# Mutating a minibinder against a PucR family transcriptional regulator

The target is a PucR family transcriptional regulator from Actinomycetes, possibly just one domain of it.

Target sequence: MTTVLSPLLEARGGPESLLGTLEAVFASQGNQTAAARRLGVSTRAVTYRLERIRRLTGFSPDDPTQRFTLETAVLGARLLDWPAHPLR

Starting binder: MSKKEKRKLIREFAAQLFKRFRKDKNMGGYGKSYKAFSYEDDPIKFVEFVFRKEYRVLKERGEDGAAKAFKELSDQILRRLRELEEEAKQ

Backbone model:
Amino acid sequence: MTTVLSPLLEARGGPESLLGTLEAVFASQGNQTAAARRLGVSTRAVTYRLERIRRLTGFSPDDPTQRFTLETAVLGARLLDWPAHPLR
Amino acid sequence: MSKKEKRKLIREFAAQLFKRFRKDKNMGGYGKSYKAFSYEDDPIKFVEFVFRKEYRVLKERGEDGAAKAFKELSDQILRRLRELEEEAKQ
Repeated sequence: MTTVLSPLLEARGGPESLLGTLEAVFASQGNQTAAARRLGVSTRAVTYRLERIRRLTGFSPDDPTQRFTLETAVLGARLLDWPAHPLR
Repeated sequence: MSKKEKRKLIREFAAQLFKRFRKDKNMGGYGKSYKAFSYEDDPIKFVEFVFRKEYRVLKERGEDGAAKAFKELSDQILRRLRELEEEAKQ
């Protein structure tokens, strides 16, 4: 959790927008237009945020193996209530 | 959380993980094997199996940094799942 998603804590505006974007994209089976609809933003905003996530974390949502790590981290963040409860 | 809620959270995590794991490119033969071993029977054992497989994939690809990050993540998740399981027994 800390190593995978912690770079998002340094994102301008905080991690919530990027984390929410990952959740929406995964819930939409990778369909960025559907994710944008869920989030109430443009598809271009989703694309831009996904690129930021790739740059910050080093994990690409387009690589099936790296995507699985991102999905696992997002699921774990909900389970551990991250980032509201920082890792110990 | 009540004991019932803790058990539900464990099952929900395993179910969501199964959903994502099934959709991976690597799911064909593994997906058949998993149907014989249901995550509903032992959710935490299923999660352990998936995490061990993913770690091996990352190591085989030579992605040592990514593998280390995944192991730290998976250890934290498993620790939390096991805590919930123990608390649900009380």

Nothing here comes from an assay: all structures and effects on binding are a model's predictions.

## p.Phe13Asp

The p.Phe13Asp mutant should bind less avidly than the parent sequence, which is the best design so far and changes only when beaten. In binder helix 1, Phe13 lies against target Leu75 and Leu79, whereas Asp only grazes Leu75. A short, charged side chain is probably a poor cover for these greasy residues.

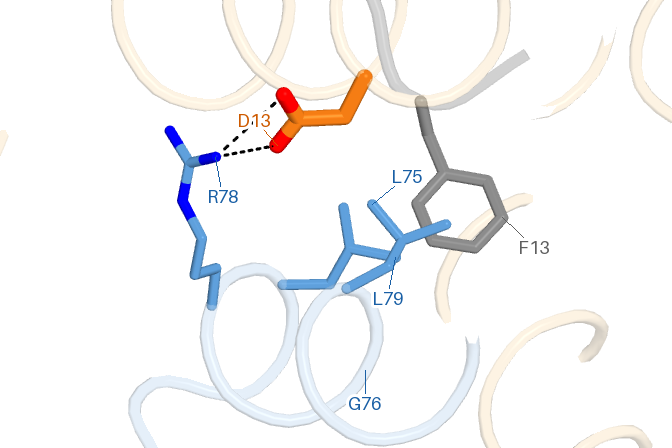
p.Phe13Asp near target Leu75 and Leu79, with the old side chain gray, the new one orange and target residues blue. The close-ups each come from a single predicted structure, whose polar contacts are dashed; the text goes by what most predictions agree on, which may be fewer bonds.

## p.Gln76Phe

According to the prediction, p.Gln76Phe makes the binder no better or worse at holding the target. Gln76, in binder helix 4, hydrogen-bonds to the target's Met1 backbone and touches its Leu87. Phe keeps neither contact, so both seem dispensable here.

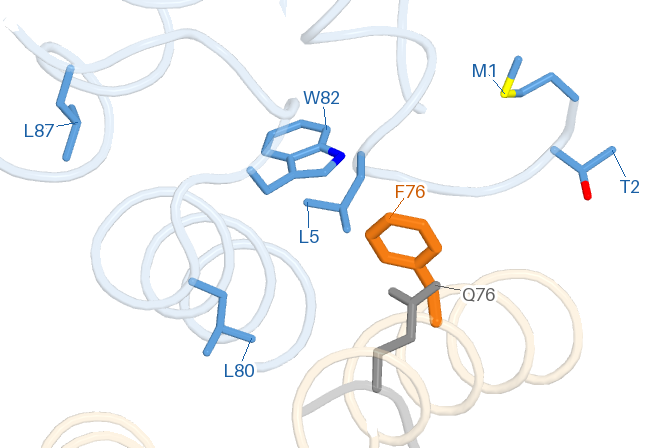
p.Gln76Phe with target Met1, Thr2 and Leu87.

## p.Lys23His

The p.Lys23His variant is expected to associate about as readily as the parent sequence. Lys23, in binder helix 1, only brushes target Gln29, and His finds no lasting partner. There is apparently little to lose.

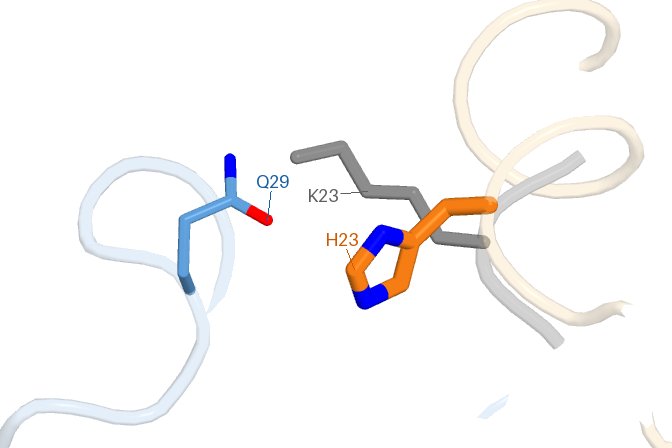
p.Lys23His with target Gln29.

## p.Gln76Glu

The predicted affinity of p.Gln76Glu comes out about even with the parent sequence. Glu keeps the hydrogen bond to the target's Met1 backbone and adds bonds to its Thr2. Exposed polar bonds often gain little over bonds to water, which may apply here.

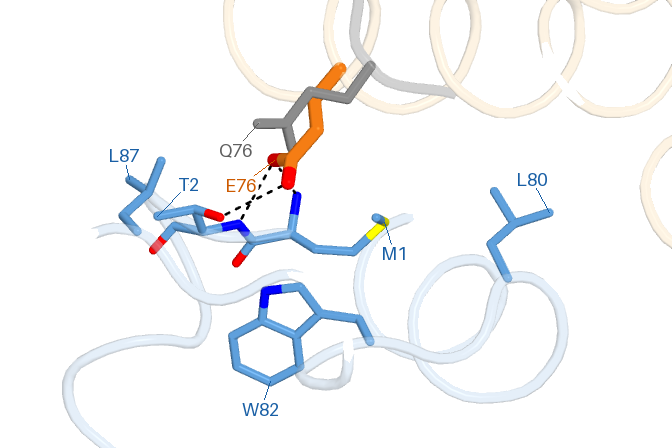
p.Gln76Glu with target Met1, Thr2 and Leu87.

## p.Leu17His and p.Ile77Ala

The computed binding outlook for this pair is negative. In binder helix 1, His17 sits more firmly against target Thr72 and Leu75 than Leu does. In helix 4, Ala77 gives up Ile's contact with target Gly76 and only skims Leu79 and Leu80. Burying a polar ring or leaving a cavity could each be costly, and this design cannot separate them.

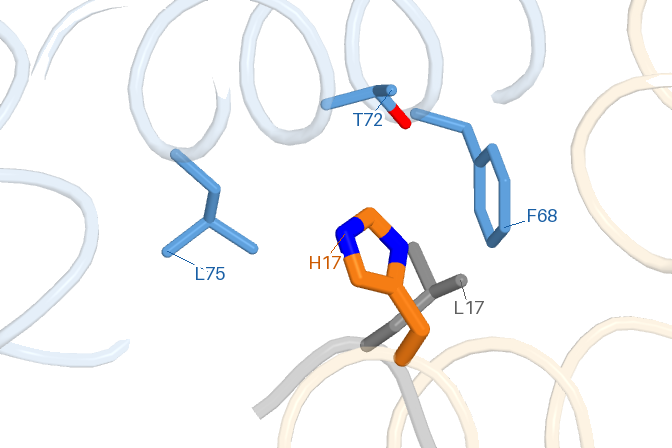
p.Leu17His with target Phe68, Thr72 and Leu75.

## p.Glu54Pro and p.Ala69Lys

The model's verdict on this pair is essentially unchanged binding. Pro54, in binder helix 3, meets target Phe68 just as Glu does. In helix 4, Lys69 rests against target Thr3 and Phe59, which Ala scarcely reaches. Proline usually strains a helix, so a gain and a loss could be cancelling.

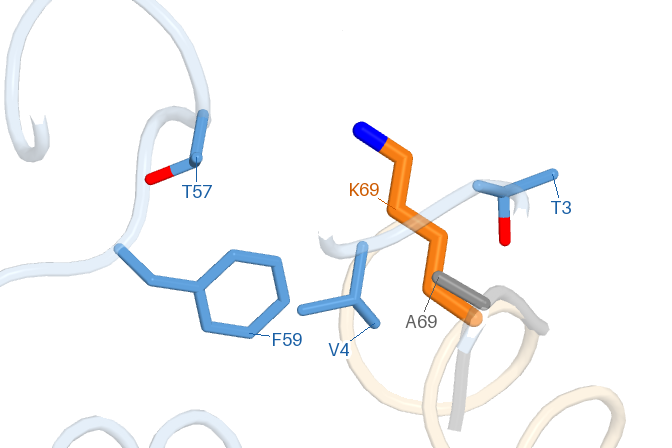
p.Ala69Lys with target Thr3, Val4 and Phe59.

## p.Leu73Asn

The p.Leu73Asn mutant should bind much as the parent sequence does. Leu73, in binder helix 4, contacts target Met1, Thr72 and Ala73. Asn trades Thr72 for Val4 and hydrogen-bonds to the Met1 backbone, perhaps compensating for its polarity.

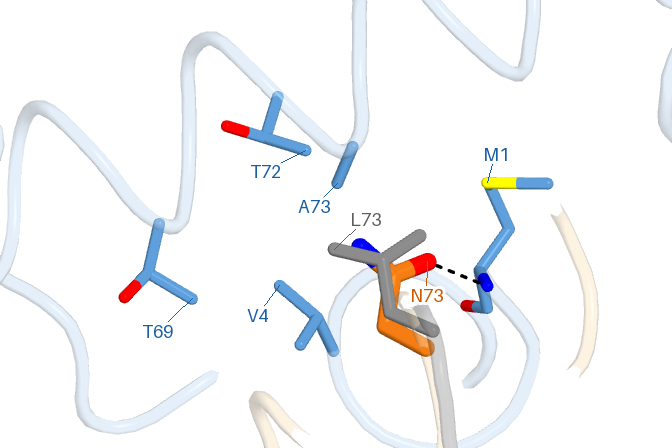
p.Leu73Asn with target Met1, Val4, Thr72 and Ala73.

## p.Lys23Arg and p.Phe70Tyr

Together, these mutations are predicted to leave the binder's hold about the same. Binder Arg23 forms a salt bridge with target Glu71, as does binder Arg20, without evident benefit. In helix 4, Tyr70 covers target Thr69 and Thr72 like Phe, its hydroxyl finding no new target partner.

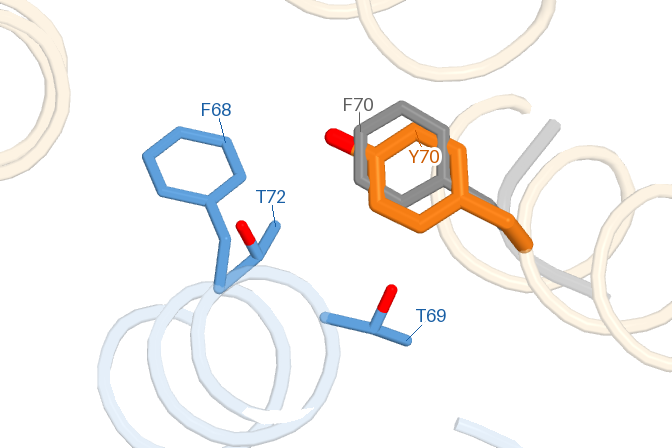
p.Phe70Tyr with target Phe68, Thr69 and Thr72.

## p.Arg11Lys

The target is expected to associate with p.Arg11Lys about as readily as with the parent sequence. Neither side chain at this helix 1 position makes lasting target contact, and the positive charge is preserved.

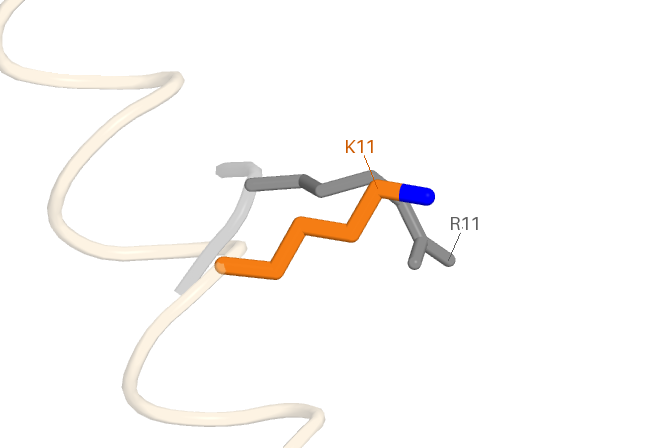
p.Arg11Lys, with no target residue close enough to draw.

## p.Phe21Ala

Against the parent sequence, the modelled affinity of p.Phe21Ala comes out roughly level. Phe21, in binder helix 1, only grazes target Phe68, while Ala settles against it. The large ring seems unnecessary in this background.

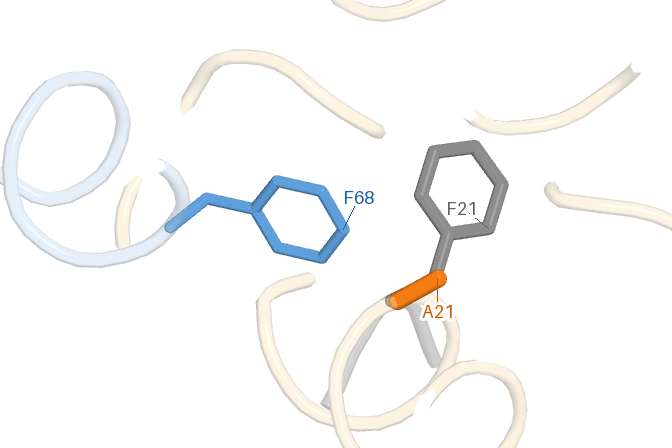
p.Phe21Ala with target Phe68.

## p.Gln16Glu

The predicted binding outlook for p.Gln16Glu is positive, and it becomes the parent sequence. Both Gln and Glu lean on target Leu75 from binder helix 1. Binder Ala69 gains contact with target Phe59, but that also happens in several neutral designs. The added negative charge may help, though the contacts don't explain the gain.

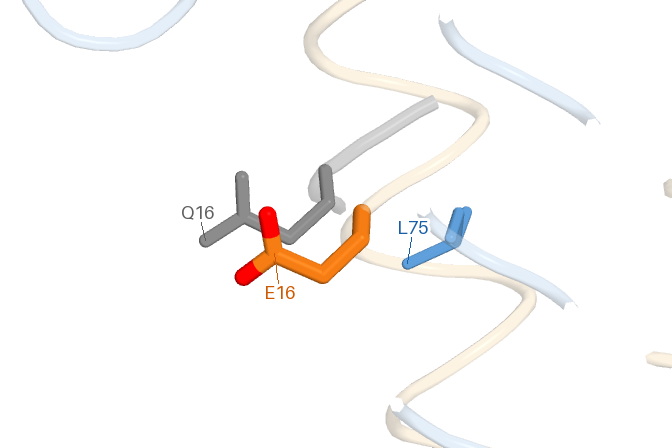
p.Gln16Glu with target Leu75.

## p.Lys23Arg and p.Met27Asp

The computed verdict on this pair is reduced binding. Binder Arg23 again bridges to target Glu71, while binder loop position 27 has no stable target contact as Met or Asp. Binder Asp24 now approaches Glu71, a like charge, and binder Arg79 and Arg80 lose contacts with the target's tail. Arg23 is tolerated in an earlier pairing, so Asp27 is the likelier cause, though it is not tested alone.

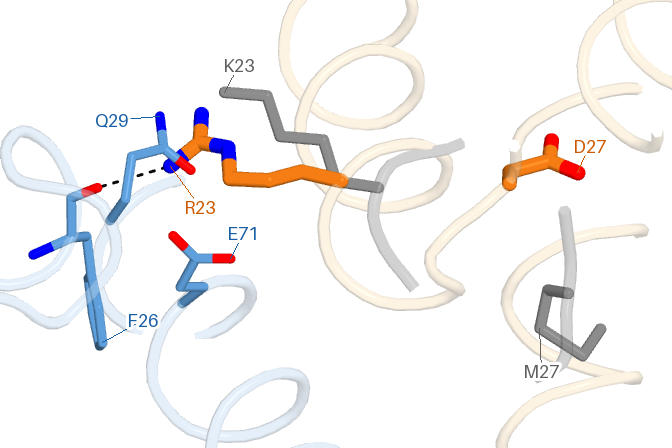
p.Lys23Arg and p.Met27Asp with target Phe26, Gln29 and Glu71.

## p.Arg61His and p.Leu73Lys

This double mutant should bind far less avidly than the parent sequence. In the parent, helix 3's Arg61 forms a salt bridge with target Asp63 and touches Thr65, while binder Leu73 nestles among target Thr2, Val4, Thr72 and Ala73. The model cannot place the mutant reliably, so its contacts are unknown. Losing the bridge and burying a charge are both plausible causes.

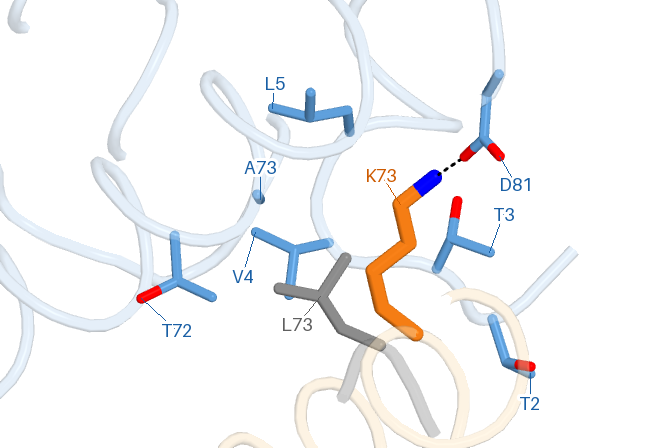
p.Leu73Lys with target Val4, Thr72 and Ala73.

## p.Arg20Glu

According to the prediction, p.Arg20Glu makes the binder worse at holding the target. Arg20, in binder helix 1, lies against target Glu71. Its replacement also reaches target Phe68, but puts a negative charge beside Glu71, and repulsion probably outweighs the extra contact.

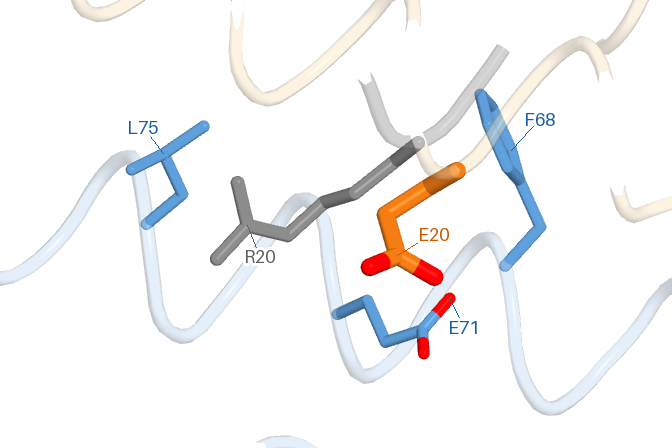
p.Arg20Glu with target Phe68, Glu71 and Leu75.

## p.Gln76Arg and p.Ile77Met

This variant is expected to associate less readily than the parent sequence. Binder Arg76 loses Gln's hydrogen bonds to the target's Met1 and Thr2 backbone, lying against Thr3, Leu87 and Arg88 instead. Binder Met77 keeps target Leu80 and adds Gly76. Since Phe76 is tolerated without such bonds, Arg's charge or Met's shape may matter more, but neither is isolated.

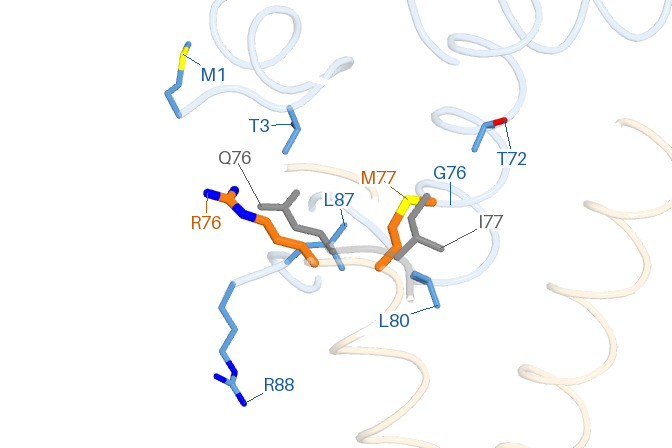
p.Gln76Arg and p.Ile77Met with target Met1, Gly76, Leu80, Leu87 and Arg88.

## p.Phe70Trp and p.Ile77Leu

The predicted affinity of this pair comes out far ahead, and both mutations join Glu16 in the parent sequence. Binder Trp70 keeps target Thr69 and Thr72 and extends to Phe68. Binder Leu77 swaps Ile's firm contact with target Leu80 for light touches on Met1, Thr72, Gly76, Leu80 and Leu87. Binder Gln76 also gains a hydrogen bond to the target's Leu87 backbone. A broader ring and a better-fitting aliphatic side chain could both contribute, so neither gets sole credit.

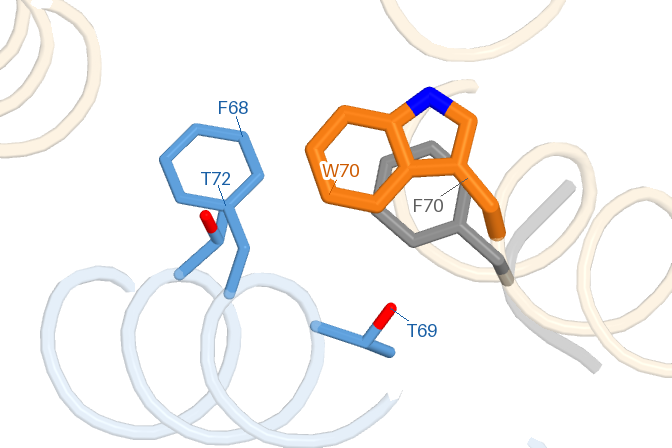
p.Phe70Trp with target Phe68, Thr69 and Thr72.

## p.Ala69Ile

The modelled binding outlook for p.Ala69Ile is strongly negative. Binder Ala69 sits lightly by target Thr3, Val4 and Phe59. Ile presses against Phe59, while binder Leu73 and Gln76 lose contacts with target Met1. Flexible Lys is tolerated here in an earlier pairing, so Ile's stiff, branched shape may be what disturbs the target's N-terminus.

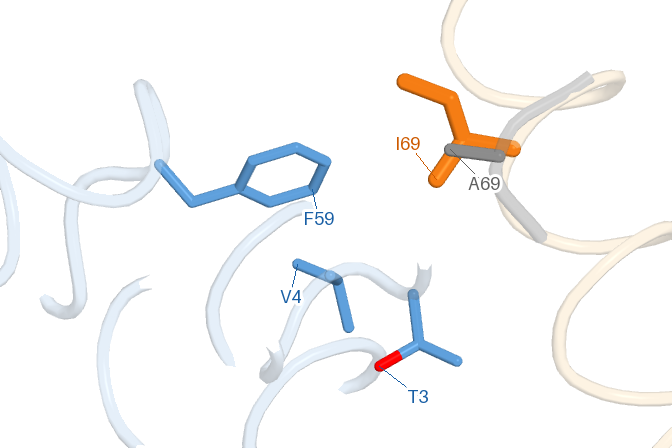
p.Ala69Ile with target Thr3, Val4 and Phe59.

## p.Phe21Lys and p.Ala69Ile

The model's verdict on this pair is greatly reduced binding. Binder Lys21 retains the contact with target Phe68 that Phe makes in the current parent. Binder Ile69 meets target Val4 and Phe59, and the same Met1 contacts disappear. Ile69 alone causes a large predicted loss, so this says little about Lys21.

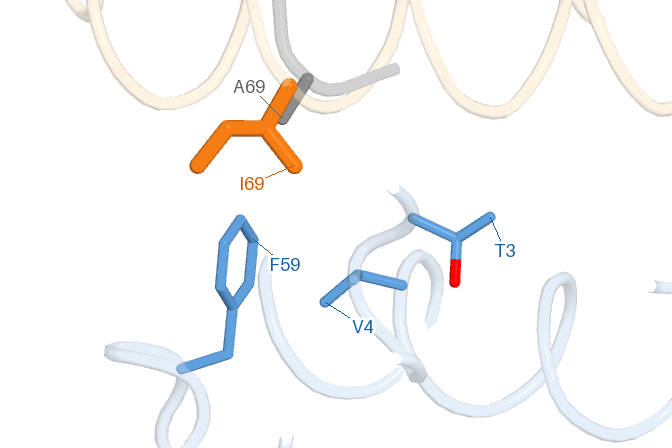
p.Ala69Ile in the double mutant, with target Thr3, Val4 and Phe59.

## p.Leu77Gln

The p.Leu77Gln mutant should bind far less avidly than the parent sequence. Binder Gln77 hydrogen-bonds to the target's Thr72 backbone and contacts Leu80, but binder Leu73, Gln76 and Arg79 lose contacts with the target's two ends. One hydrogen bond probably cannot repay burying an amide in this largely nonpolar spot, however light Leu's contacts look.

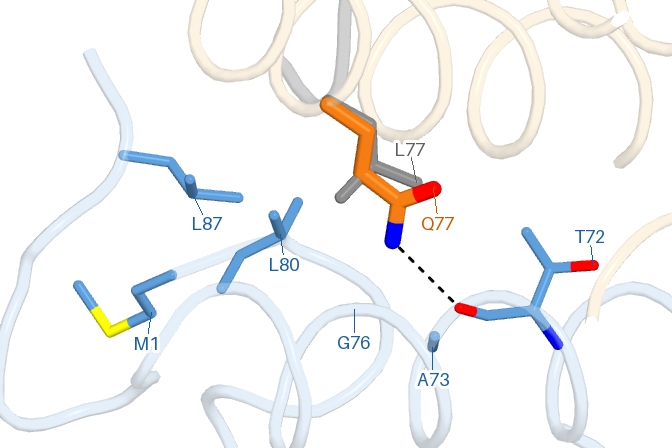
p.Leu77Gln with target Thr72, Gly76 and Leu80.

## What the target wants from a binder

The best design carries p.Gln16Glu, p.Phe70Trp and p.Ile77Leu. It is predicted to bind far better than the start, with a confidently modelled interface.

Final binder: MSKKEKRKLIREFAAELFKRFRKDKNMGGYGKSYKAFSYEDDPIKFVEFVFRKEYRVLKERGEDGAAKAWKELSDQLLRRLRELEEEAKQ

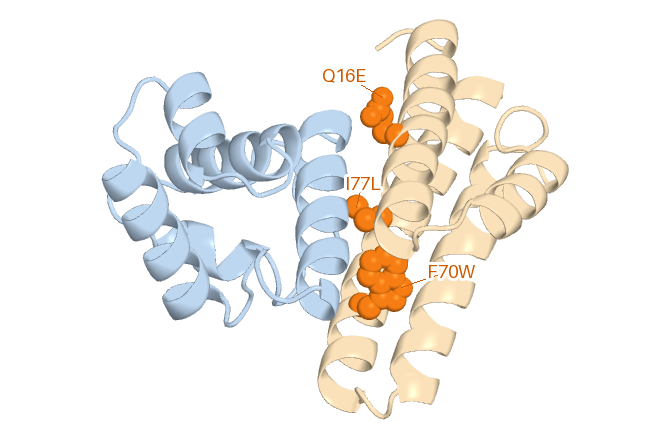
The final complex, with the target pale blue, the binder pale orange and the mutated side chains as orange spheres.

The predictions favor nonpolar cover for the target helix running from Phe68 to Leu80. On the binder, that means Phe13 against target Leu75 and Leu79, and Trp70 over target Phe68, Thr69 and Thr72, paired with Leu77 near target Gly76 and Leu80. Binder Leu9, Phe51 and Leu73 complete this surface, although position 73 also accepts Asn.

Around that core, they favor Glu at binder position 16, Arg at 20 beside target Glu71, and Ala at 69 next to the target's N-terminus. Binder positions 11, 21, 23 and 76 tolerate the single mutations tried, and extra polar bonds at the rim bring no evident gain.

They disfavor binder Asp13, Glu20, Ile69 and Gln77, each tested alone. The His61/Lys73, His17/Ala77, Arg23/Asp27 and Arg76/Met77 pairs are also best avoided, though the blame within each remains unresolved.